Substitutions in a minibinder against an ArsR family regulator

The target was a DNA-binding transcriptional regulator of the ArsR family, from Bacillota.

Target sequence: MRNLNDMTEYIEKAELLKTVAHPVRLCIVQGLMEQGECNVNHMQSCLHIPQSTISQHLAKMRSGGVLKCRREGVEVYYQVANEVICQVVRALFSKSGGA

Starting binder: SMSPREWVSNPEAQRLAREADRAADRGDFPRALESLFRIAALRNGLSDDEAIRKARELLRRLS

Computed backbone of the complex, before any changes:
């Protein structure tokens, strides 16, 4: 990673990591990878965190390109939209022994 | 290891999150990745050394 293109990729990946570098955000991403997609009510029931706090984290991750959402009626569903993040989060919670 | 509720409010996890933010602001992907693994290690009961080792392995895969 020693040229301009390599530095651009590092900067982009670092911004993605910043976007998920929080226990709440990691929990949300992990849960979405398991479920495929979720709405906010489901996340709140699983995490037991105020809805306003969950919404702040979702907004940050959507703005940062980690999540995307779709509307279905009055509900908004989120899903993970970045494969690098999937790889990172999968590695964070893999069993020890790292095969 | 700690429960998810302990983890989401843990002061050390929040400090590491701020460290990851600062590393990302510098474009320092390896340091940001290291901080992220250390956050996860608090949840999983892993040492800092184990977290750093896992972070370096993933960095090689993403390179």
């Amino acid at each position: 990673m020693r040229n301009l293109n390599d530095m651009t990729e590092y900067i982009e990946k670092a911004e993605l990591l910043k976007t998920v570098a929080h226990p709440v955000r990691l929990c949300i991403v992990q849960g979405l990878m398991e479920q495929g997609e979720c709405n906010v009510n489901h996340m709140q029931s699983c995490l037991h965190i105020p809805q306003s706090t969950i919404s702040q984290h979702l907004a940050k991750m959507r703005s940062g390109g980690v999540l995307k959402c779709r509307r279905e009626g009055v509900e908004v569903y989120y899903q993970v939209a970045n494969e690098v993040i999937c790889q990172v989060v999968r590695a964070l919670f893999s069993k020890s022994g790292g095969a | 290891s700690m429960s998810p509720r302990e983890w989401v409010s843990n002061p050390e996890a929040q400090r590491l999150a701020r460290e990851a933010d600062r590393a990302a602001d510098r474009g320092d992907f390896p340091r940001a990745l290291e901080s992220l693994f250390r956050i996860a290690a608090l949840r999983n009961g892993l040492s800092d050394d184990e977290a750093i080792r896992k972070a370096r392995e993933l960095l090689r895969r993403l390179s």

None of these binders was made or assayed; all structures and effects on binding are predictions.

Mutant 1. For A13D+D21R+L33A, the result was a large loss of predicted binding relative to the starting design. The binder's Ala13 had grazed target Pro23, Asp21 had rested against target Lys18, and Leu33 had packed on target Leu17 and Val88. No reliable complex emerged. A positive charge beside lysine and a shortened hydrophobic side chain were both plausible causes, and the starting design remained the lead.

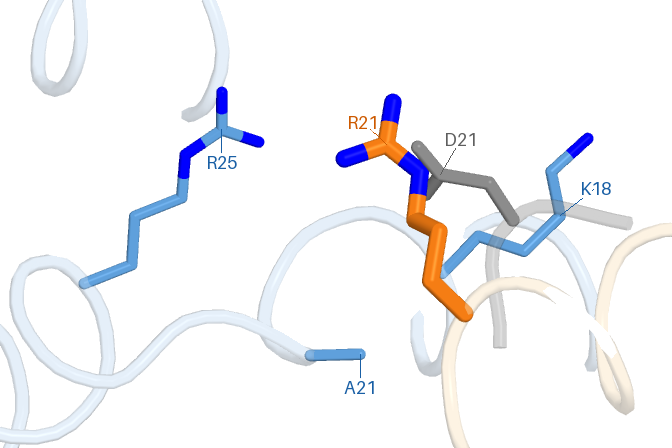
D21R near target Lys18, Ala21 and Arg25, with the old side chain gray, the new one orange and target residues blue. Dashes in these pictures mark polar contacts in a single prediction; only those that persist from model to model count as bonds in the text.

Mutant 2. The Q14H+N44L form was predicted to grip the target more tightly, and became the current lead. Gln14 had lacked a steady partner, whereas histidine packed on target His22 and Pro23. Position 44 traded a hydrogen bond to the backbone of target Leu92 for packing on target Phe93. Binder Ile39 also gained target Leu26, while Leu62 lost its backbone hydrogen bond to target Lys13. Added packing probably outweighed the lost bonds, though neither substitution was isolated.

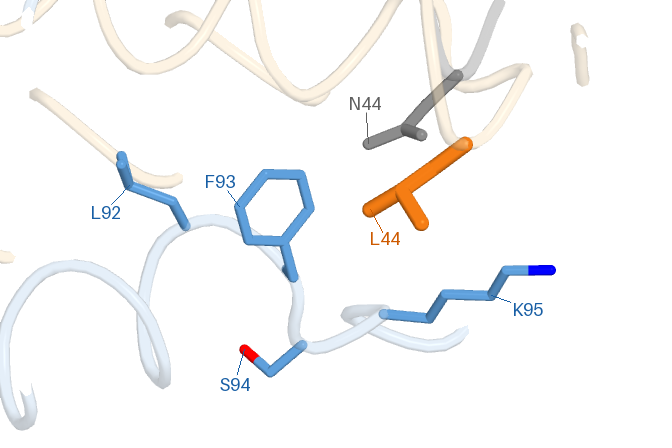
N44L beside target Leu92, Phe93, Ser94 and Lys95.

Mutant 3. With R5I+R43N+K54R, modelled binding dropped sharply. Arg5 had lain against target Leu47 and His48, and Arg43 had only brushed target Phe93. Lys54 had hydrogen-bonded to the backbone of target Ser94 and packed on Ser96. The mutant could not be placed with confidence, and the old contacts did not reveal why.

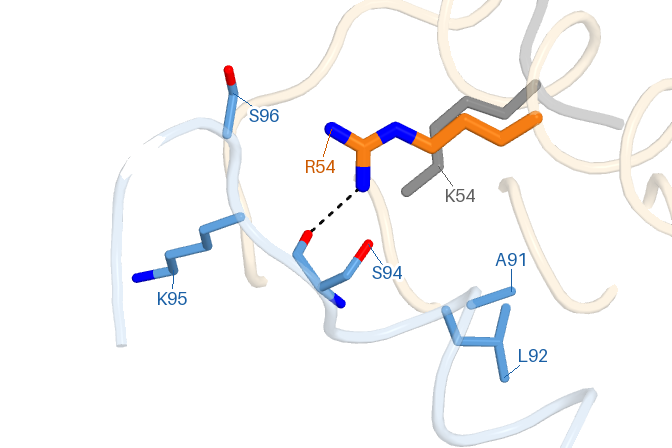
K54R with target Ala91, Leu92, Ser94, Lys95 and Ser96.

Mutant 4. D21P+D25E+I39S rendered the binder far less sticky in the prediction, with no dependable binding geometry. In the current lead, Asp21 packed on target Lys18, Asp25 formed a salt bridge with that lysine, and Ile39 covered target Pro23 and Leu26. Glutamate preserved the charge, but proline may have distorted the second helix, and serine offered little to a nonpolar patch.

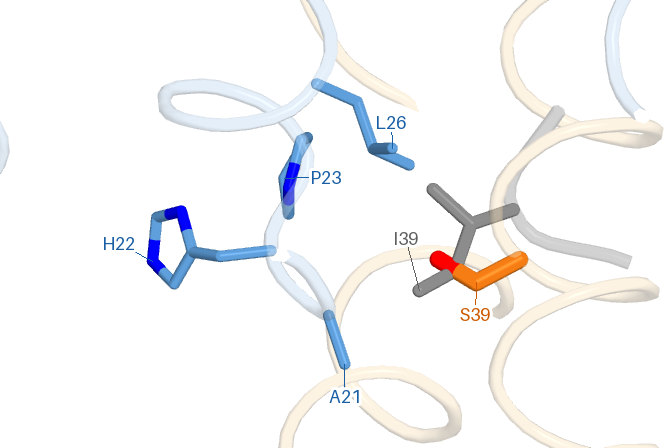
I39S laid onto the lead's pose, near target Ala21, His22, Pro23 and Leu26.

Mutant 5. The computed result for L36Y+F37M was a large loss against the current lead. These neighbors in the third helix had packed on a hydrophobic surface, Leu36 on target Ala21, Leu26 and Leu92, and Phe37 on target Ala91 and Leu92. No credible complex was found. Tyrosine may have been too bulky and polar there, or methionine a poor replacement for a flat ring.

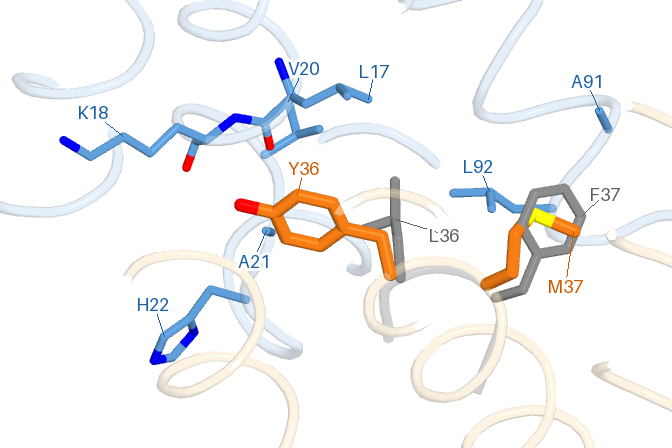
L36Y+F37M laid onto the lead's pose, near target Leu17, Val20, Ala21, Ala91 and Leu92.

Mutant 6. The F29L form was expected to hold the target more tightly, and took over as the current lead. At the start of the third helix, phenylalanine had packed on target Ala14 and Leu17; leucine kept these and added Tyr10 and Lys13. The smaller, branched side chain probably fitted this helical face better. Phe29 had reached the same residues in the starting design, however, so the contacts were only a partial explanation.

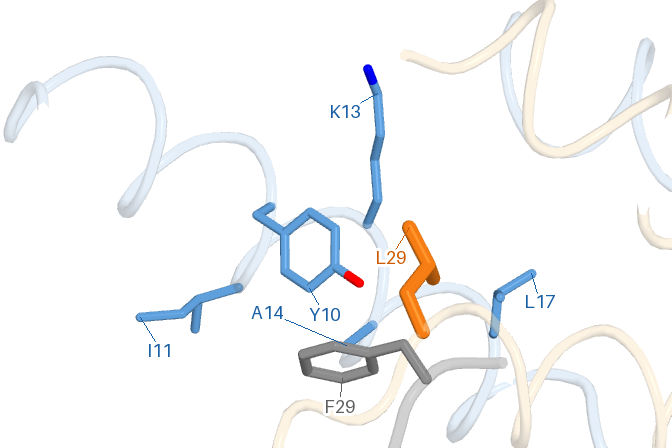
F29L against target Tyr10, Lys13, Ala14 and Leu17.

Mutant 7. When A40R was tried, predicted binding fell steeply. Ala40, in the third helix, had sat against target Leu92 and Phe93, and with arginine no trustworthy arrangement remained. A site where a methyl group already met hydrophobic partners presumably had little room for a long, charged side chain.

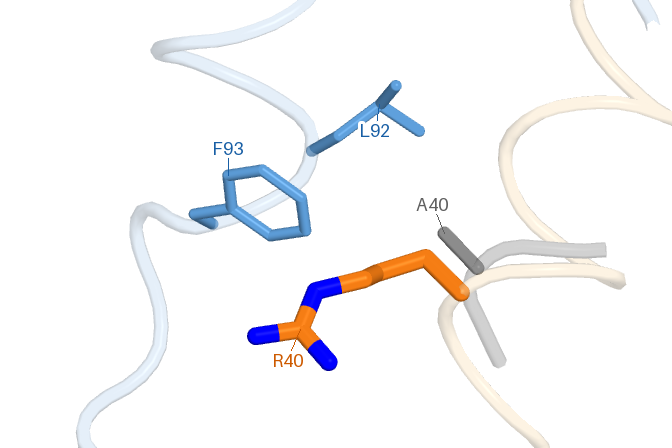
A40R facing target Leu92 and Phe93.

Mutant 8. P4L+R5H+E57R left the binder about as sticky as before in the model, and was not retained. Leu4 packed on target Cys27, which proline had only grazed, but binder Val8 lost that same partner. His5 gave up arginine's hydrogen bond and packing with target His48. Arg57 merely brushed target Gly97, where glutamate had made no steady contact. Gains and losses may have cancelled.

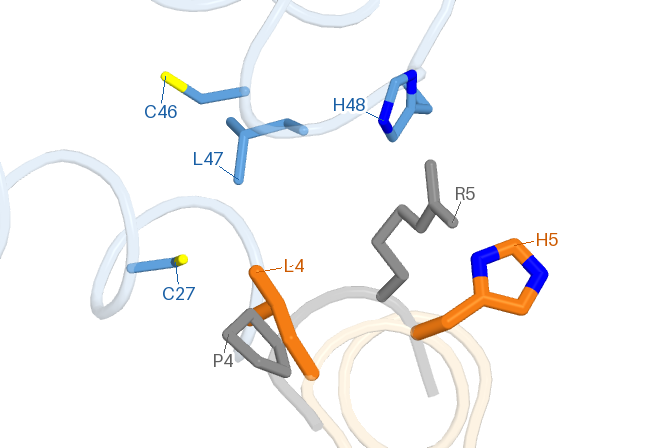
P4L and R5H near target Cys27, Cys46, Leu47 and His48.

Mutant 9. For V8I+L58M+S63T, the predicted result was a gain, and all three substitutions entered the current lead. Ile8 packed on target Val24 and Cys27 as valine had, but with more nonpolar surface. Met58 kept leucine's contact with target Val88 and released Ala91. The terminal Thr63 reached target Tyr10, whereas serine had lacked a stable partner. Binder Ala40 lost target Phe93. Fuller packing at the edges could account for the gain, but credit could not be divided.

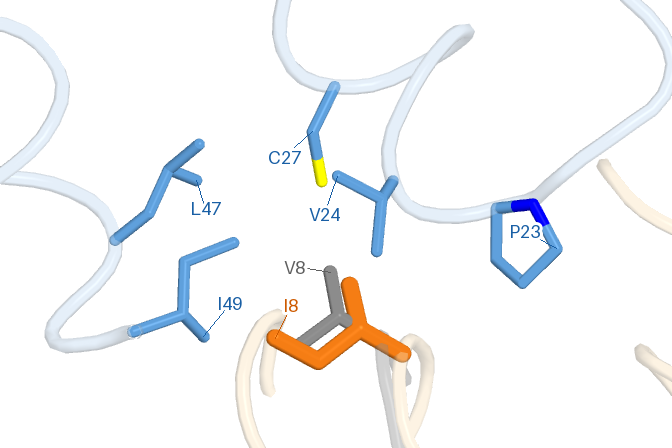
V8I among target Pro23, Val24, Cys27, Leu47 and Ile49.

Mutant 10. The L44N+K54F form was computed to grip far less tightly and had no convincing docked structure. Leu44 had packed on target Phe93 and Lys95. Lys54 had hydrogen-bonded to the backbone of target Ala91, Leu92 and Ser94, at the end of a helix, where exposed carbonyls suit a positive donor. Phenylalanine could not serve that role. Since the starting design had tolerated Asn44, Phe54 was the likelier cause, though it was not tested alone.

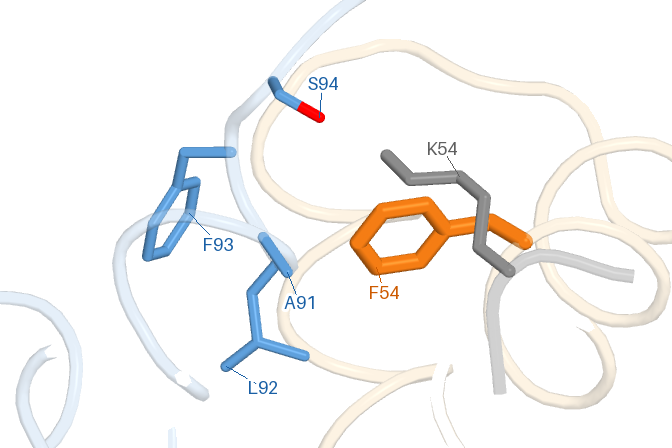
K54F laid onto the lead's pose, beside target Ala91, Leu92, Phe93 and Ser94.

Mutant 11. With R53H, modelled binding held about steady, and the current lead was kept. Arg53, in the fourth helix, had just skimmed target Gly97, and histidine made no lasting contact. The position appeared to contribute little to recognition.

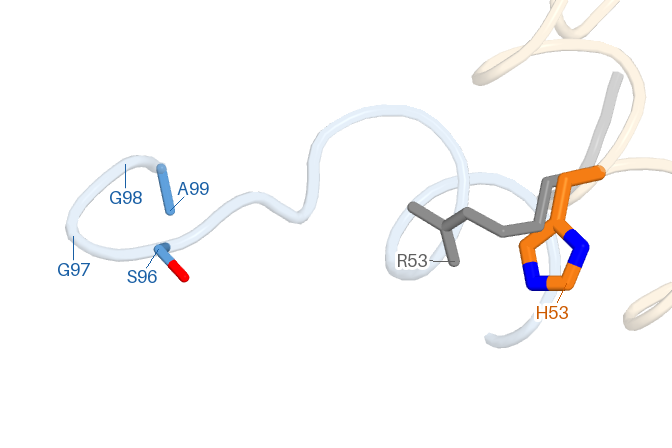
R53H near target Ser96, Gly97, Gly98 and Ala99.

Mutant 12. W7F+D25N+M58I made the binder less sticky in the prediction. Phe7 retained target Pro23 and Cys27 but missed Leu26 and Phe93, which tryptophan had also spanned. Asn25 reduced the salt bridge with target Lys18 to a hydrogen bond, while removing a like charge near target Glu15. Position 58 shifted from target Val88 to Ala91. Elsewhere, binder Ala40 regained Phe93, but His14 lost target His22 and Lys54 lost its bond to target Leu92. The smaller ring and the missing ion pair were both reasonable suspects.

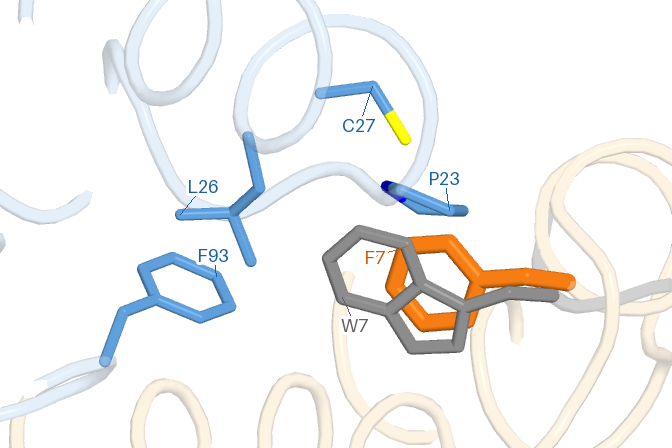
W7F with target Pro23, Leu26, Cys27 and Phe93.

Mutant 13. For D21Q+P30M+K54R, the result was a predicted gain, making this the current lead. Gln21 still packed on target Lys18 and added a hydrogen bond to the backbone of target Ala21. Met30 abandoned proline's contact with target Tyr10, but the backbone of binder Leu29 now bonded to that tyrosine. Arg54 bonded to the backbone of target Ser94 and Ser96, in place of lysine's Ala91, Leu92 and Ser94. Binder Asp25 and Ala40 gained packing on Lys18 and Phe93, respectively, while His14 lost target His22 and Leu36 lost target Leu26 and Leu92. The new hydrogen bonds may have tipped the balance. The presence of K54R here suggested that it had not by itself undone mutant 3.

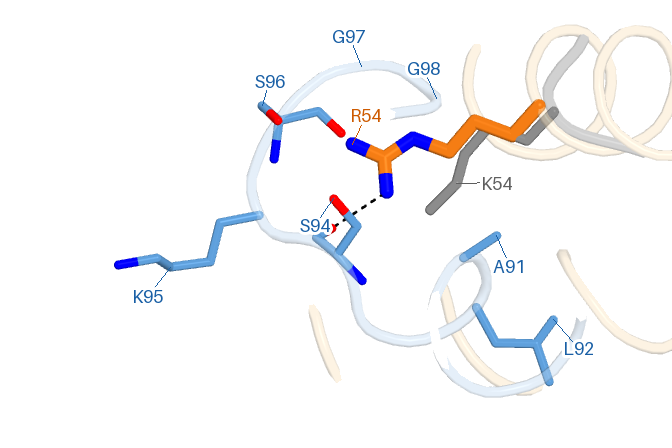
K54R beside target Ala91, Leu92, Ser94, Lys95, Ser96 and Gly97.

Mutant 14. The G27D form was predicted to hold the target far more loosely. Gly27, in the loop before the third helix, had made a backbone hydrogen bond to target Tyr10; aspartate had no steady partner. The binder shifted, separating its Trp7 from target Pro23, Ala24 from target Ala14, and Leu29's backbone from Tyr10. The turn probably needed a conformation that glycine adopts most easily.

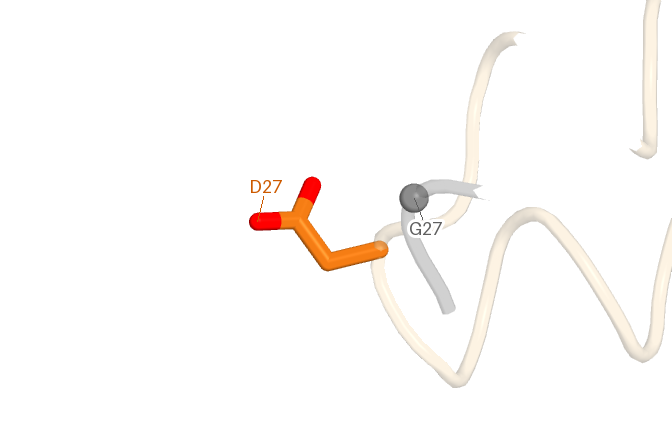
G27D, with the old binder laid onto the new pose and no target residue close enough to draw.

Mutant 15. When A40M was tried, computed binding dropped, and the lead was unchanged. Methionine packed on target Leu92 and Phe93 as alanine had, but binder Trp7 and Leu44 both lost Phe93. Together with A40R, this suggested that bulk at position 40 crowded its neighbors even when uncharged.

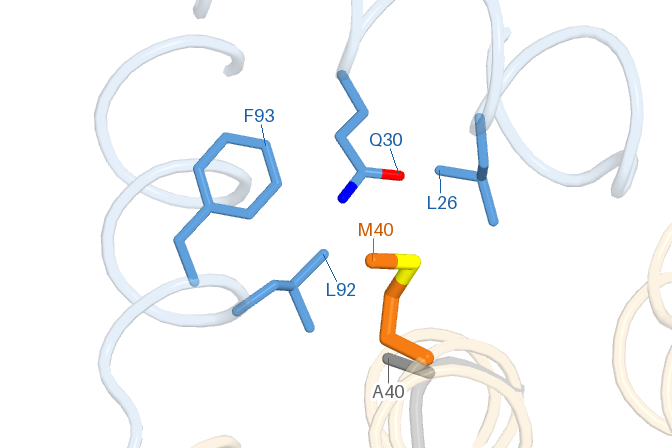
A40M among target Leu26, Gln30, Leu92 and Phe93.

Mutant 16. L36S+R43M+R61I rendered the binder far less sticky in the model. Leu36 had packed on target Leu17 and Ala21, whereas serine scarcely reached Ala21 and Leu92. Met43 lost arginine's hydrogen bond to target Gln30 and only grazed Phe93. Position 61 stayed marginal, brushing target Gln87 instead of Ala91 and Gly98. Binder Ile39 gained target Pro23 and Leu26, but Leu29 lost its bond to target Tyr10. A hollow at position 36 and the lost hydrogen bonds plausibly shared the blame.

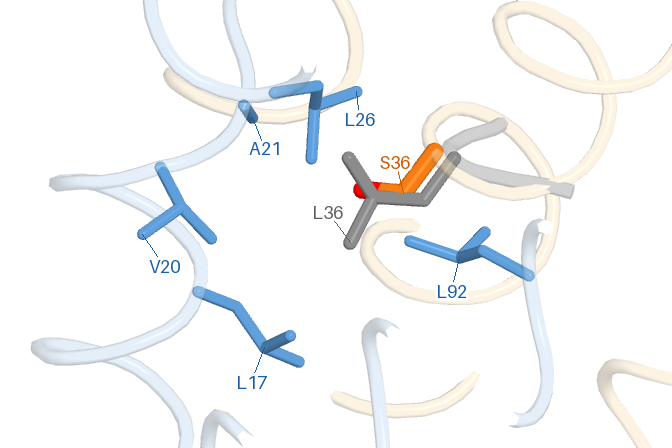
L36S near target Leu17, Val20, Ala21, Leu26 and Leu92.

The best design was mutant 13, carrying V8I+Q14H+D21Q+F29L+P30M+N44L+K54R+L58M+S63T. Its interface was modelled with confidence, and its predicted binding far exceeded that of the starting design.

Final binder: SMSPREWISNPEAHRLAREAQRAADRGDLMRALESLFRIAALRLGLSDDEAIRRAREMLRRLT

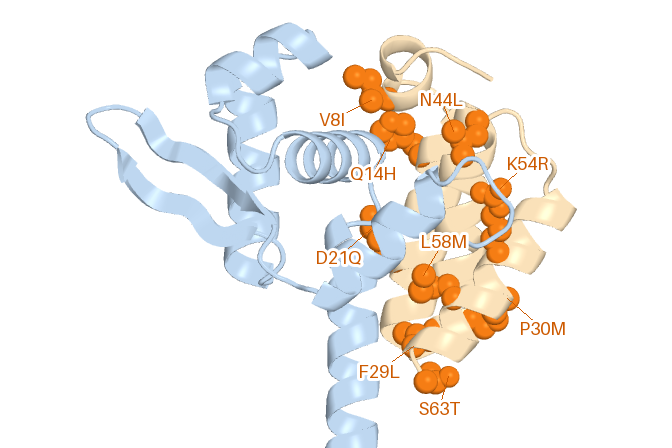
The final complex, with the target pale blue, the binder pale orange and side chains that differ from the start as orange spheres.

The predictions favored nonpolar side chains sized to the target's hydrophobic face. The binder's Leu29, Leu33 and Leu36 gathered around target Leu17, while Phe37, Ala40, Leu44 and Met58 covered the stretch from target Val88 to Phe93. Trp7, Ile8 and His14 surrounded target Pro23, with the broad tryptophan ring also reaching Phe93. At the rim, the favored design placed Gln21 and the acidic Asp25 by target Lys18, Arg43 by target Gln30, and a positive hydrogen-bond donor at position 54 by the backbone around target Ser94.

Single substitutions gave the firmest guidance: the predictions preferred leucine to phenylalanine at 29, glycine to aspartate at 27, and a small residue at 40, and were indifferent between arginine and histidine at 53. More tentatively, the combined mutants argued against shrinking residues 7, 33 or 39, placing tyrosine or serine at 36, introducing arginine or proline at 21, and removing the charge at 25, 43 or 54.